# Shaping a minibinder for a putative restriction endonuclease domain

How does a small protein cover an oily patch while accommodating the charges and exposed backbone around it? That is the problem posed by this site on a putative restriction endonuclease domain-containing protein, where phenylalanine, methionine and isoleucine lie close to arginines and a glutamate. The structures and binding effects described here, however plausible, are computed rather than measured.

Target sequence: MQQTAPPVPTRHRFTVDDLERMVRSGILLEDARVELIEGELYDMNPIGWAHQAVVDRMTAFFVRSLDDRAIVRTQGPIRLSERTLPQPDLALLRPRPDYYRQAGPTPADVLLLVEVSDTTLAYDRDVKLPLYARADIPEVWLIDLPGQRVLVFREPVGDRYRATLTYRPGDRISPQAFPDISLAVDDLLGA

Starting minibinder, 85 residues: SDLNIIVSVLRIGTKVYKGLGDEDDEEYREGVKSLEANLAKKEAEAKEDVDEETREEYRSELVLLLSDAVKMLEKFAKKRAARQQ

Predicted complex (target, then binder):
Amino acid sequence: MQQTAPPVPTRHRFTVDDLERMVRSGILLEDARVELIEGELYDMNPIGWAHQAVVDRMTAFFVRSLDDRAIVRTQGPIRLSERTLPQPDLALLRPRPDYYRQAGPTPADVLLLVEVSDTTLAYDRDVKLPLYARADIPEVWLIDLPGQRVLVFREPVGDRYRATLTYRPGDRISPQAFPDISLAVDDLLGA
Amino acid sequence: SDLNIIVSVLRIGTKVYKGLGDEDDEEYREGVKSLEANLAKKEAEAKEDVDEETREEYRSELVLLLSDAVKMLEKFAKKRAARQQ
């Protein structure tokens, strides 16, 4: 029997497949609020009332405004790589007849990704945003609840976004994929 | 570090495992003993204030333990389903 150094990277770092097996086996509960970032598990903070209200308002708006032009996915995972499976608060996905039942969405399926940040802006901006840029996610919104603003990132290049914009109460935002619809920041933040 | 999160997942897995099997099955009983002992050790290690290298060693062991726990759960969940058919 061959003696080896420490196990191969997959034994030290989780894969998306590992996570799926954990859920199927019951060792990781389906409602567990964890996400996988480069092979490590991260605990997602409990969702507060203000956070959930923003998600609900965006969901209602996008469902009504987009009809069948996009699937509005809330708080569901998006597979960025073999070892990275974040759970963004909302994503607009390309329409698919099975609603991604056969295989979960990948970056090519994402038209817009939204993170709502209450106490997590540094994590969302410094950890998750570079991952989204590397995956070529075309547009990301970081909704900064304490700051009462929406940070919009477009044009991914490497691990950064070349276009960054800040929207505040009084402004309106359109996803670049759907310039014909617009959402008032006041309505989004509940101002 | 995700060490505490993995320990929490192992704790849940140990609880689920203890509900799956037949007490007359020796392999099942040995699995329960093994999971309980490993969990107790890893819960203690997760509370230690150690350097990054030691924490990575603890994590590596814990990941392997969790992988084994998943295999044990899959095996005995399949056995339970077969008994209930």
């Amino acid at each position: 029997m061959q003696q080896t150094a420490p196990p191969v990277p997959t034994r030290h770092r989780f894969t998306v497949d590992d996570l799926e097996r954990m859920v199927r086996s019951g060792i990781l509960l389906e409602d567990a609020r964890v996400e996988l970032i480069e092979g490590e598990l991260y605990d997602m903070n409990p969702i507060g009332w203000a956070h959930q209200a923003v998600v609900d308002r965006m969901t209602a708006f996008f469902v009504r405004s987009l009809d069948d032009r996009a699937i509005v996915r809330t708080q569901g995972p998006i597979r960025l790589s073999e070892r990275t499976l974040p759970q963004p608060d909302l994503a607009l996905l390309r329409p698919r007849p099975d609603y991604y039942r056969q295989a979960g969405p990948t970056p090519a399926d994402v038209l817009l990704l939204v993170e709502v940040s209450d106490t997590t802006l540094a994590y969302d901006r410094d950890v998750k945003l570079p991952l989204y840029a590397r995956a070529d996610i075309p547009e990301v919104w970081l909704i900064d609840l304490p700051g009462q603003r929406v940070l919009v990132f477009r044009e991914p290049v490497g691990d950064r976004y070349r276009a960054t914009l800040t929207y505040r109460p009084g402004d309106r935002i359109s996803p670049q994929a759907f310039p014909d619809i617009s959402l008032a920041v006041d309505d989004l933040l509940g101002a | 570090s995700d060490l505490n999160i993995i320990v929490s997942v192992l704790r849940i897995g140990t609880k689920v495992y203890k509900g799956l099997g037949d007490e007359d099955d020796e392999e099942y009983r040995e699995g329960v003993k093994s999971l309980e002992a490993n969990l107790a050790k890893k819960e203690a290690e997760a509370k230690e204030d150690v350097d990054e290298e030691t924490r990575e060693e603890y994590r590596s062991e814990l990941v392997l333990l969790l992988s084994d726990a998943v295999k044990m759960l899959e095996k005995f969940a399949k056995k339970r389903a077969a008994r209930q058919q």

The binder meets the target with helix 1, helix 3 and its N-terminal loop. Each trial makes one change to the current lead, which at first is the starting design.

## 1. E56→Y

Would E56→Y hurt the binder's grip on the target? Yes, it is predicted to weaken binding greatly. Binder E56, on helix 3, forms a salt bridge with target R13, whereas the tyrosine variant cannot be placed reliably on the target. A bulky, neutral ring is probably a poor substitute for a carboxylate beside this arginine.

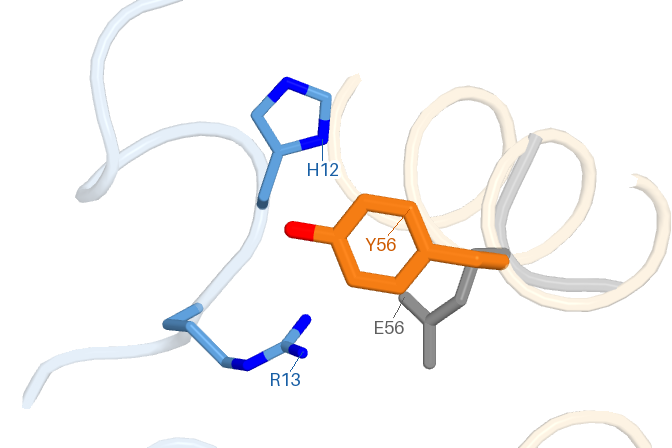
E56→Y overlaid on the lead's pose near target H12 and R13, with the old side chain gray, the new one orange and target residues blue. Dashes in these pictures mark polar contacts in a single prediction; the text goes by what most predictions agree on, which may be fewer bonds.

## 2. V16→D

Is binding diminished in the V16→D variant? Yes, predicted binding falls sharply. Binder V16, on helix 1, only grazes target S25 and G26, yet with aspartate no dependable bound arrangement emerges. One possible reason is that the new charge sheds water without finding a positive partner.

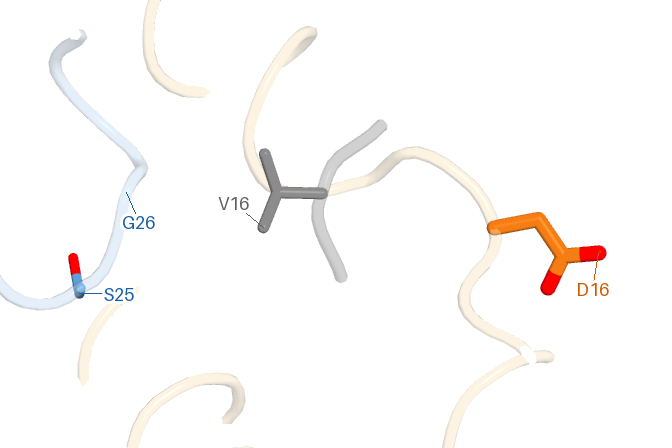
V16→D overlaid on the lead's pose, beside target S25 and G26.

## 3. R59→N

Would R59→N strengthen the binder's hold? No, the modelled grip is far weaker. From helix 3, binder R59 hydrogen-bonds to the backbone of target H12 and G39, despite the like charge of target R13 nearby. The variant's placement is uncertain. Asparagine can also donate hydrogen bonds, but is probably too short to reach both partners.

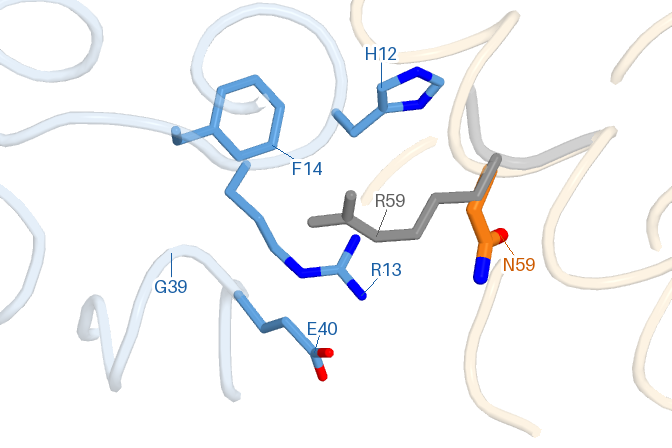
R59→N overlaid on the lead's pose, with target H12, R13, G39 and E40.

## 4. L64→V

Would L64→V loosen the grip? Yes, binding is expected to weaken. Binder L64, on helix 3, has no consistent contact with the target in the current lead, and the valine variant has no trustworthy bound position. The contacts do not explain this loss.

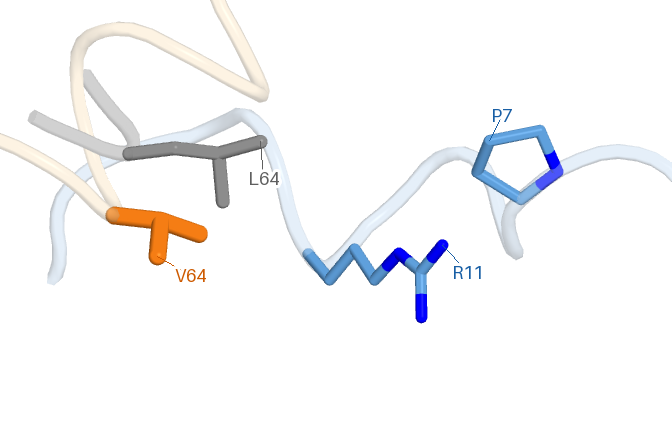
L64→V with target P7 and R11.

## 5. L66→K

Does L66→K diminish binding? Yes, the computed loss is large. Binder L66, on helix 3, rests against target F14, M22 and I27. With lysine, the binder finds no clear seat, probably because burying a charge among these nonpolar side chains is costly.

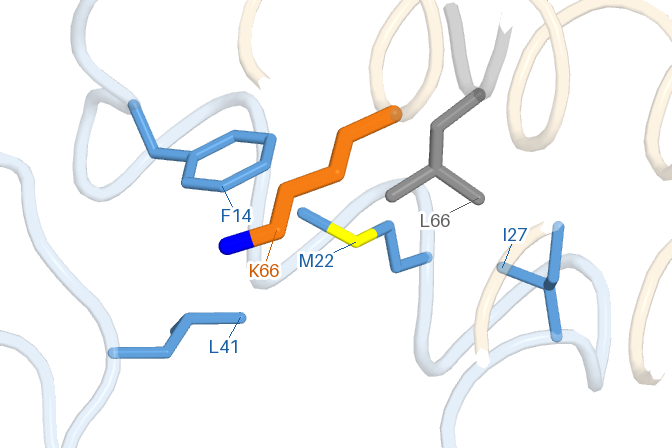
L66→K overlaid on the lead's pose, among target F14, M22, I27 and L41.

## 6. D2→E

Would D2→E tighten the grip? No, it is predicted to weaken it greatly. Binder D2, in the N-terminal loop, lies against target E40 and L41 and hydrogen-bonds to the L41 backbone. Glutamate keeps the charge but leaves the docking uncertain. Its extra carbon may spoil the local fit or worsen repulsion from target E40.

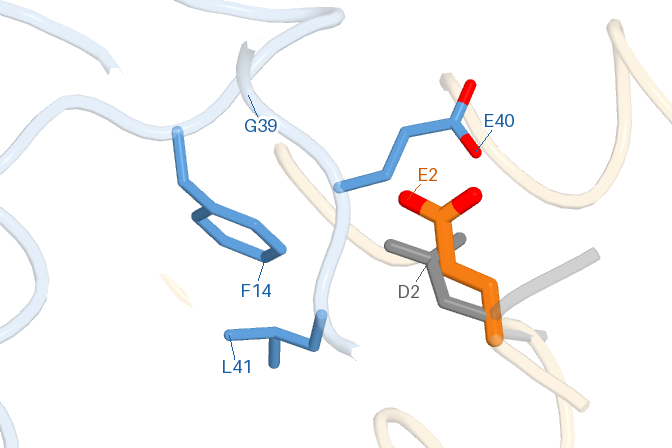
D2→E overlaid on the lead's pose, near target E40 and L41.

## 7. D2→V

Would D2→V hurt binding? Yes, the predicted damage is severe. Valine removes the like charge beside target E40, but no convincing complex replaces the one seen with aspartate. Any relief from repulsion seems to be outweighed by the loss of a small polar residue beside the target backbone.

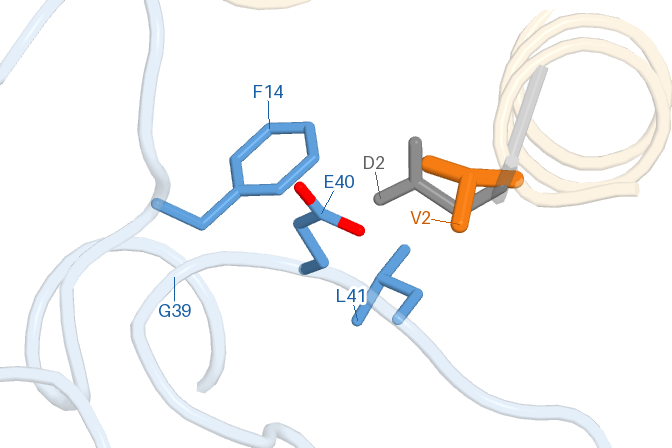
D2→V overlaid on the lead's pose, near target G39, E40 and L41.

## 8. D2→L

Is binding reduced in the D2→L variant? Yes, it is computed to be much weaker. Leucine might seem a natural neighbor for target L41, but this variant also lacks a reliable placement. Since a longer acid and two nonpolar residues all fare badly, aspartate's combination of size and polarity probably matters here.

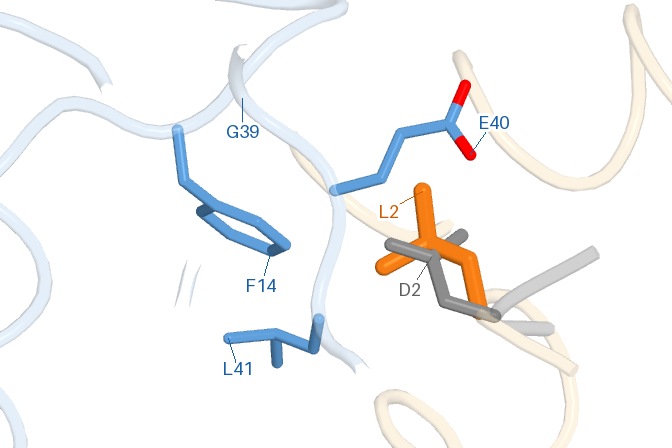
D2→L overlaid on the lead's pose, near target F14, E40 and L41.

## 9. G13→Y

Would G13→Y strengthen binding? No, the expected grip is far weaker, and the starting design remains the current lead. Binder G13, on helix 1, just brushes target I27. With tyrosine the bound arrangement is unresolved, which suggests there is too little room for a large ring.

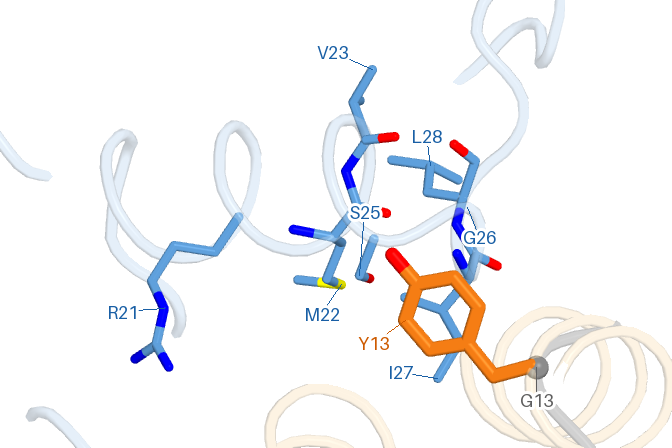
G13→Y overlaid on the lead's pose, with target M22, S25, G26 and I27.

## 10. L73→V

Would L73→V hurt the binder's hold? No, it is predicted to improve it. Binder L73, on helix 3, touches target S25 and I27, while valine touches only I27. Binder L66 also loses its contact with target I27. Fewer contacts do not by themselves explain a gain, though the shorter side chain may fit more easily at this edge of the patch. The current lead now carries V73.

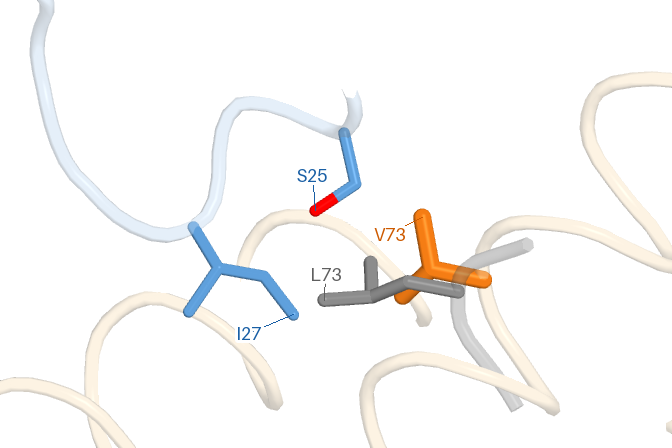
L73→V beside target S25 and I27.

## 11. L66→I

Is binding diminished by L66→I? No, modelled binding is enhanced. Like leucine, isoleucine sits against target F14 and M22. Elsewhere, binder V63 gains contact with target R13, and binder I5 loses contact with target L41. Branching closer to the backbone may let helix 3 settle better while keeping this spot nonpolar. I66 joins V73 in the current lead.

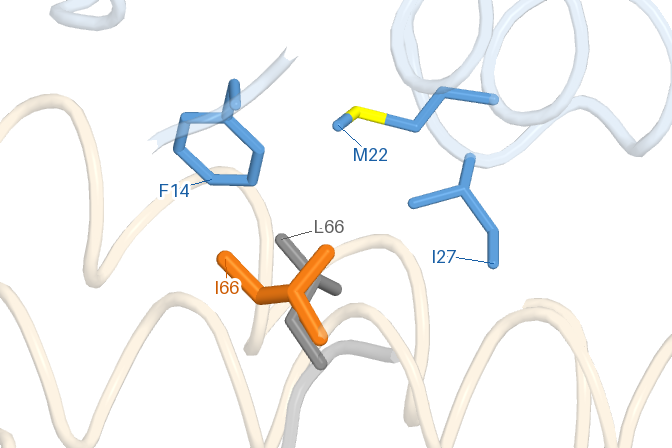
L66→I with target F14, M22 and I27.

## 12. E56→Q

Would E56→Q strengthen the grip? No, predicted binding weakens. Glutamine still leans on target R11 and removes a like charge near target E40, but it gives up the salt bridge to target R13. Target R11 also loses a salt bridge with binder E53 and packing with binder S60, although binder V73 now reaches target S25. Because glutamine is close to glutamate in shape, the negative charge appears to be what helps. The binder keeps E56.

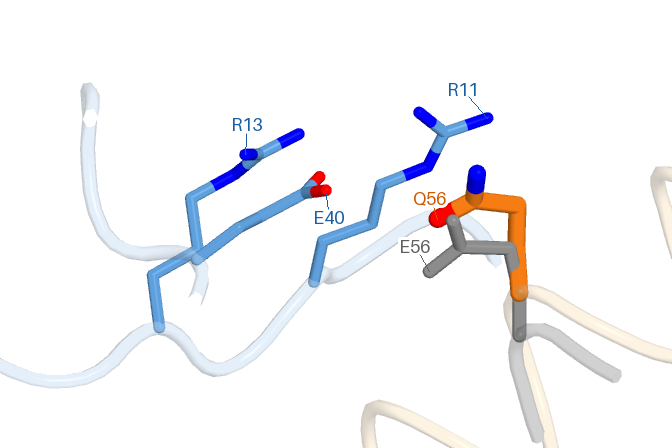
E56→Q with target R11, R13 and E40.

## 13. I66→H

Would I66→H harm binding? Yes, the computed grip is much weaker. Isoleucine's packing against target F14 and M22 gives way to a poorly defined complex. Histidine's flat, polar ring probably suits this oily surface badly, in line with the result for lysine.

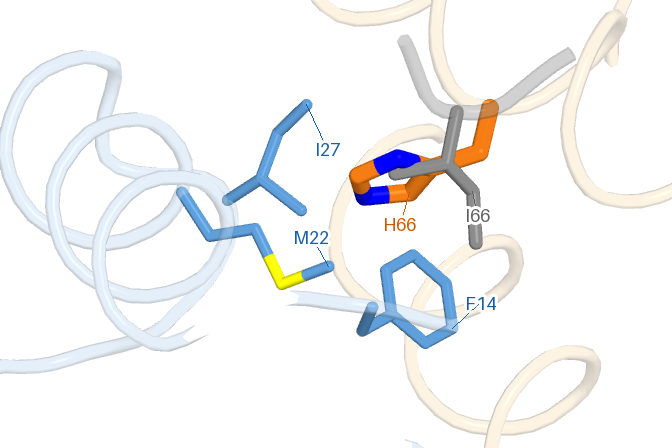
I66→H overlaid on the lead's pose, among target F14, M22 and I27.

## 14. S60→G

Is binding diminished in the S60→G variant? Yes, it is predicted to drop steeply. Binder S60, on helix 3, nestles against target R11 and hydrogen-bonds to the backbone of target H12, while glycine hardly reaches either. The salt bridge from binder E53 to target R11 disappears, as does the packing of binder V63 and L64 against target R13 and H12, respectively. Serine may anchor this whole stretch, and glycine may also loosen the helix.

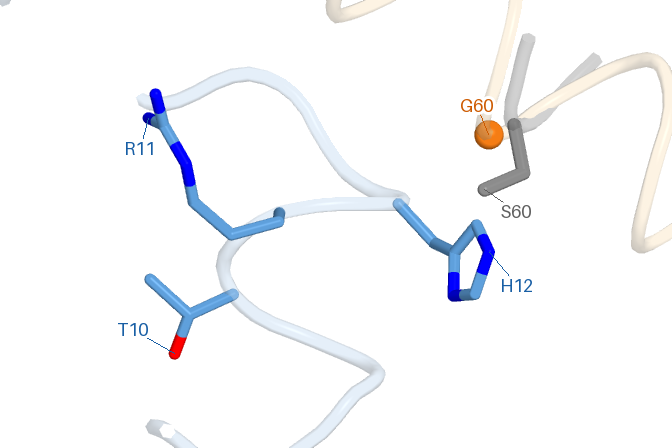
S60→G beside target T10, R11 and H12.

## 15. I6→Y

Would I6→Y strengthen the binder's grip? Yes, the predicted gain is large. Binder I6, on helix 1, contacts only target F14. Tyrosine keeps that contact, extends to target E40 and L41, and hydrogen-bonds to the L41 backbone. Binder S1 gains a hydrogen bond to that backbone too, and binder I5 gains packing against target V34 and L41. Tyrosine seems to suit this boundary by offering a ring to the oily patch and a hydroxyl to the strand beside it. The change is kept.

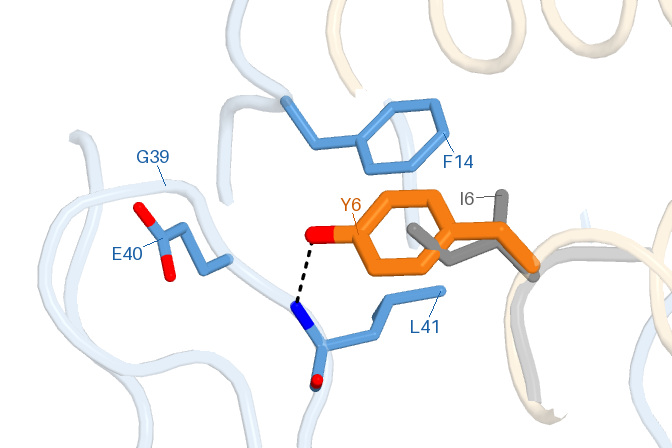
I6→Y with target F14, G39, E40 and L41.

## The resulting design

The best design overall combines L73→V, L66→I and I6→Y. It is predicted to bind far better than the start, and its interface is modelled with confidence.

Final sequence: SDLNIYVSVLRIGTKVYKGLGDEDDEEYREGVKSLEANLAKKEAEAKEDVDEETREEYRSELVLLISDAVKMVEKFAKKRAARQQ

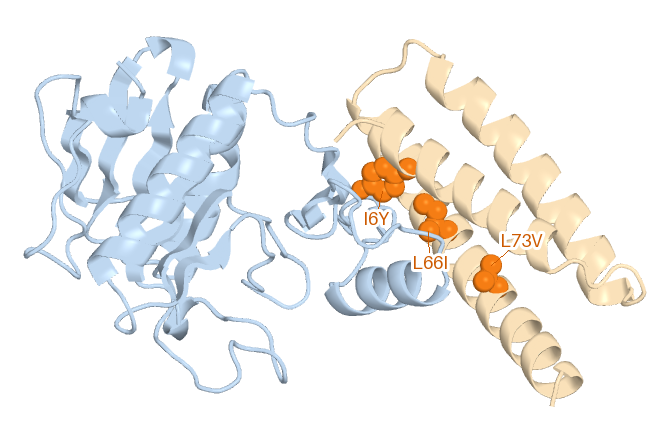
The whole final complex, with the target pale blue, the binder pale orange and the side chains that differ from the start as orange spheres.

## What this target wants from a binder

The predictions favor well-fitted nonpolar side chains over target F14, M22 and I27: isoleucine at binder position 66 and valine at 73. Binder I12, V63 and V70 also cover this patch, though none was varied. At binder position 6 they favor tyrosine, which links the patch to the backbone of target L41, supported by binder S1 and I5.

Around the rim, they favor glutamate at binder position 56, near target R11 and R13, and serine at 60 for the backbone of target H12. Binder E74, untested here, pairs with target R21. Binder D2 and R59 also look worth keeping, but were tested only in the starting design. In the final model, D2 is no longer a steady contact, R59 rests against target E40, and E56 touches target R11 without its earlier salt bridge.

On the binder, the predictions argue against charged or polar residues at 66, an acid at 16, a large ring at 13, loss of the charge at 56, and shorter side chains at 59, 60 or 64.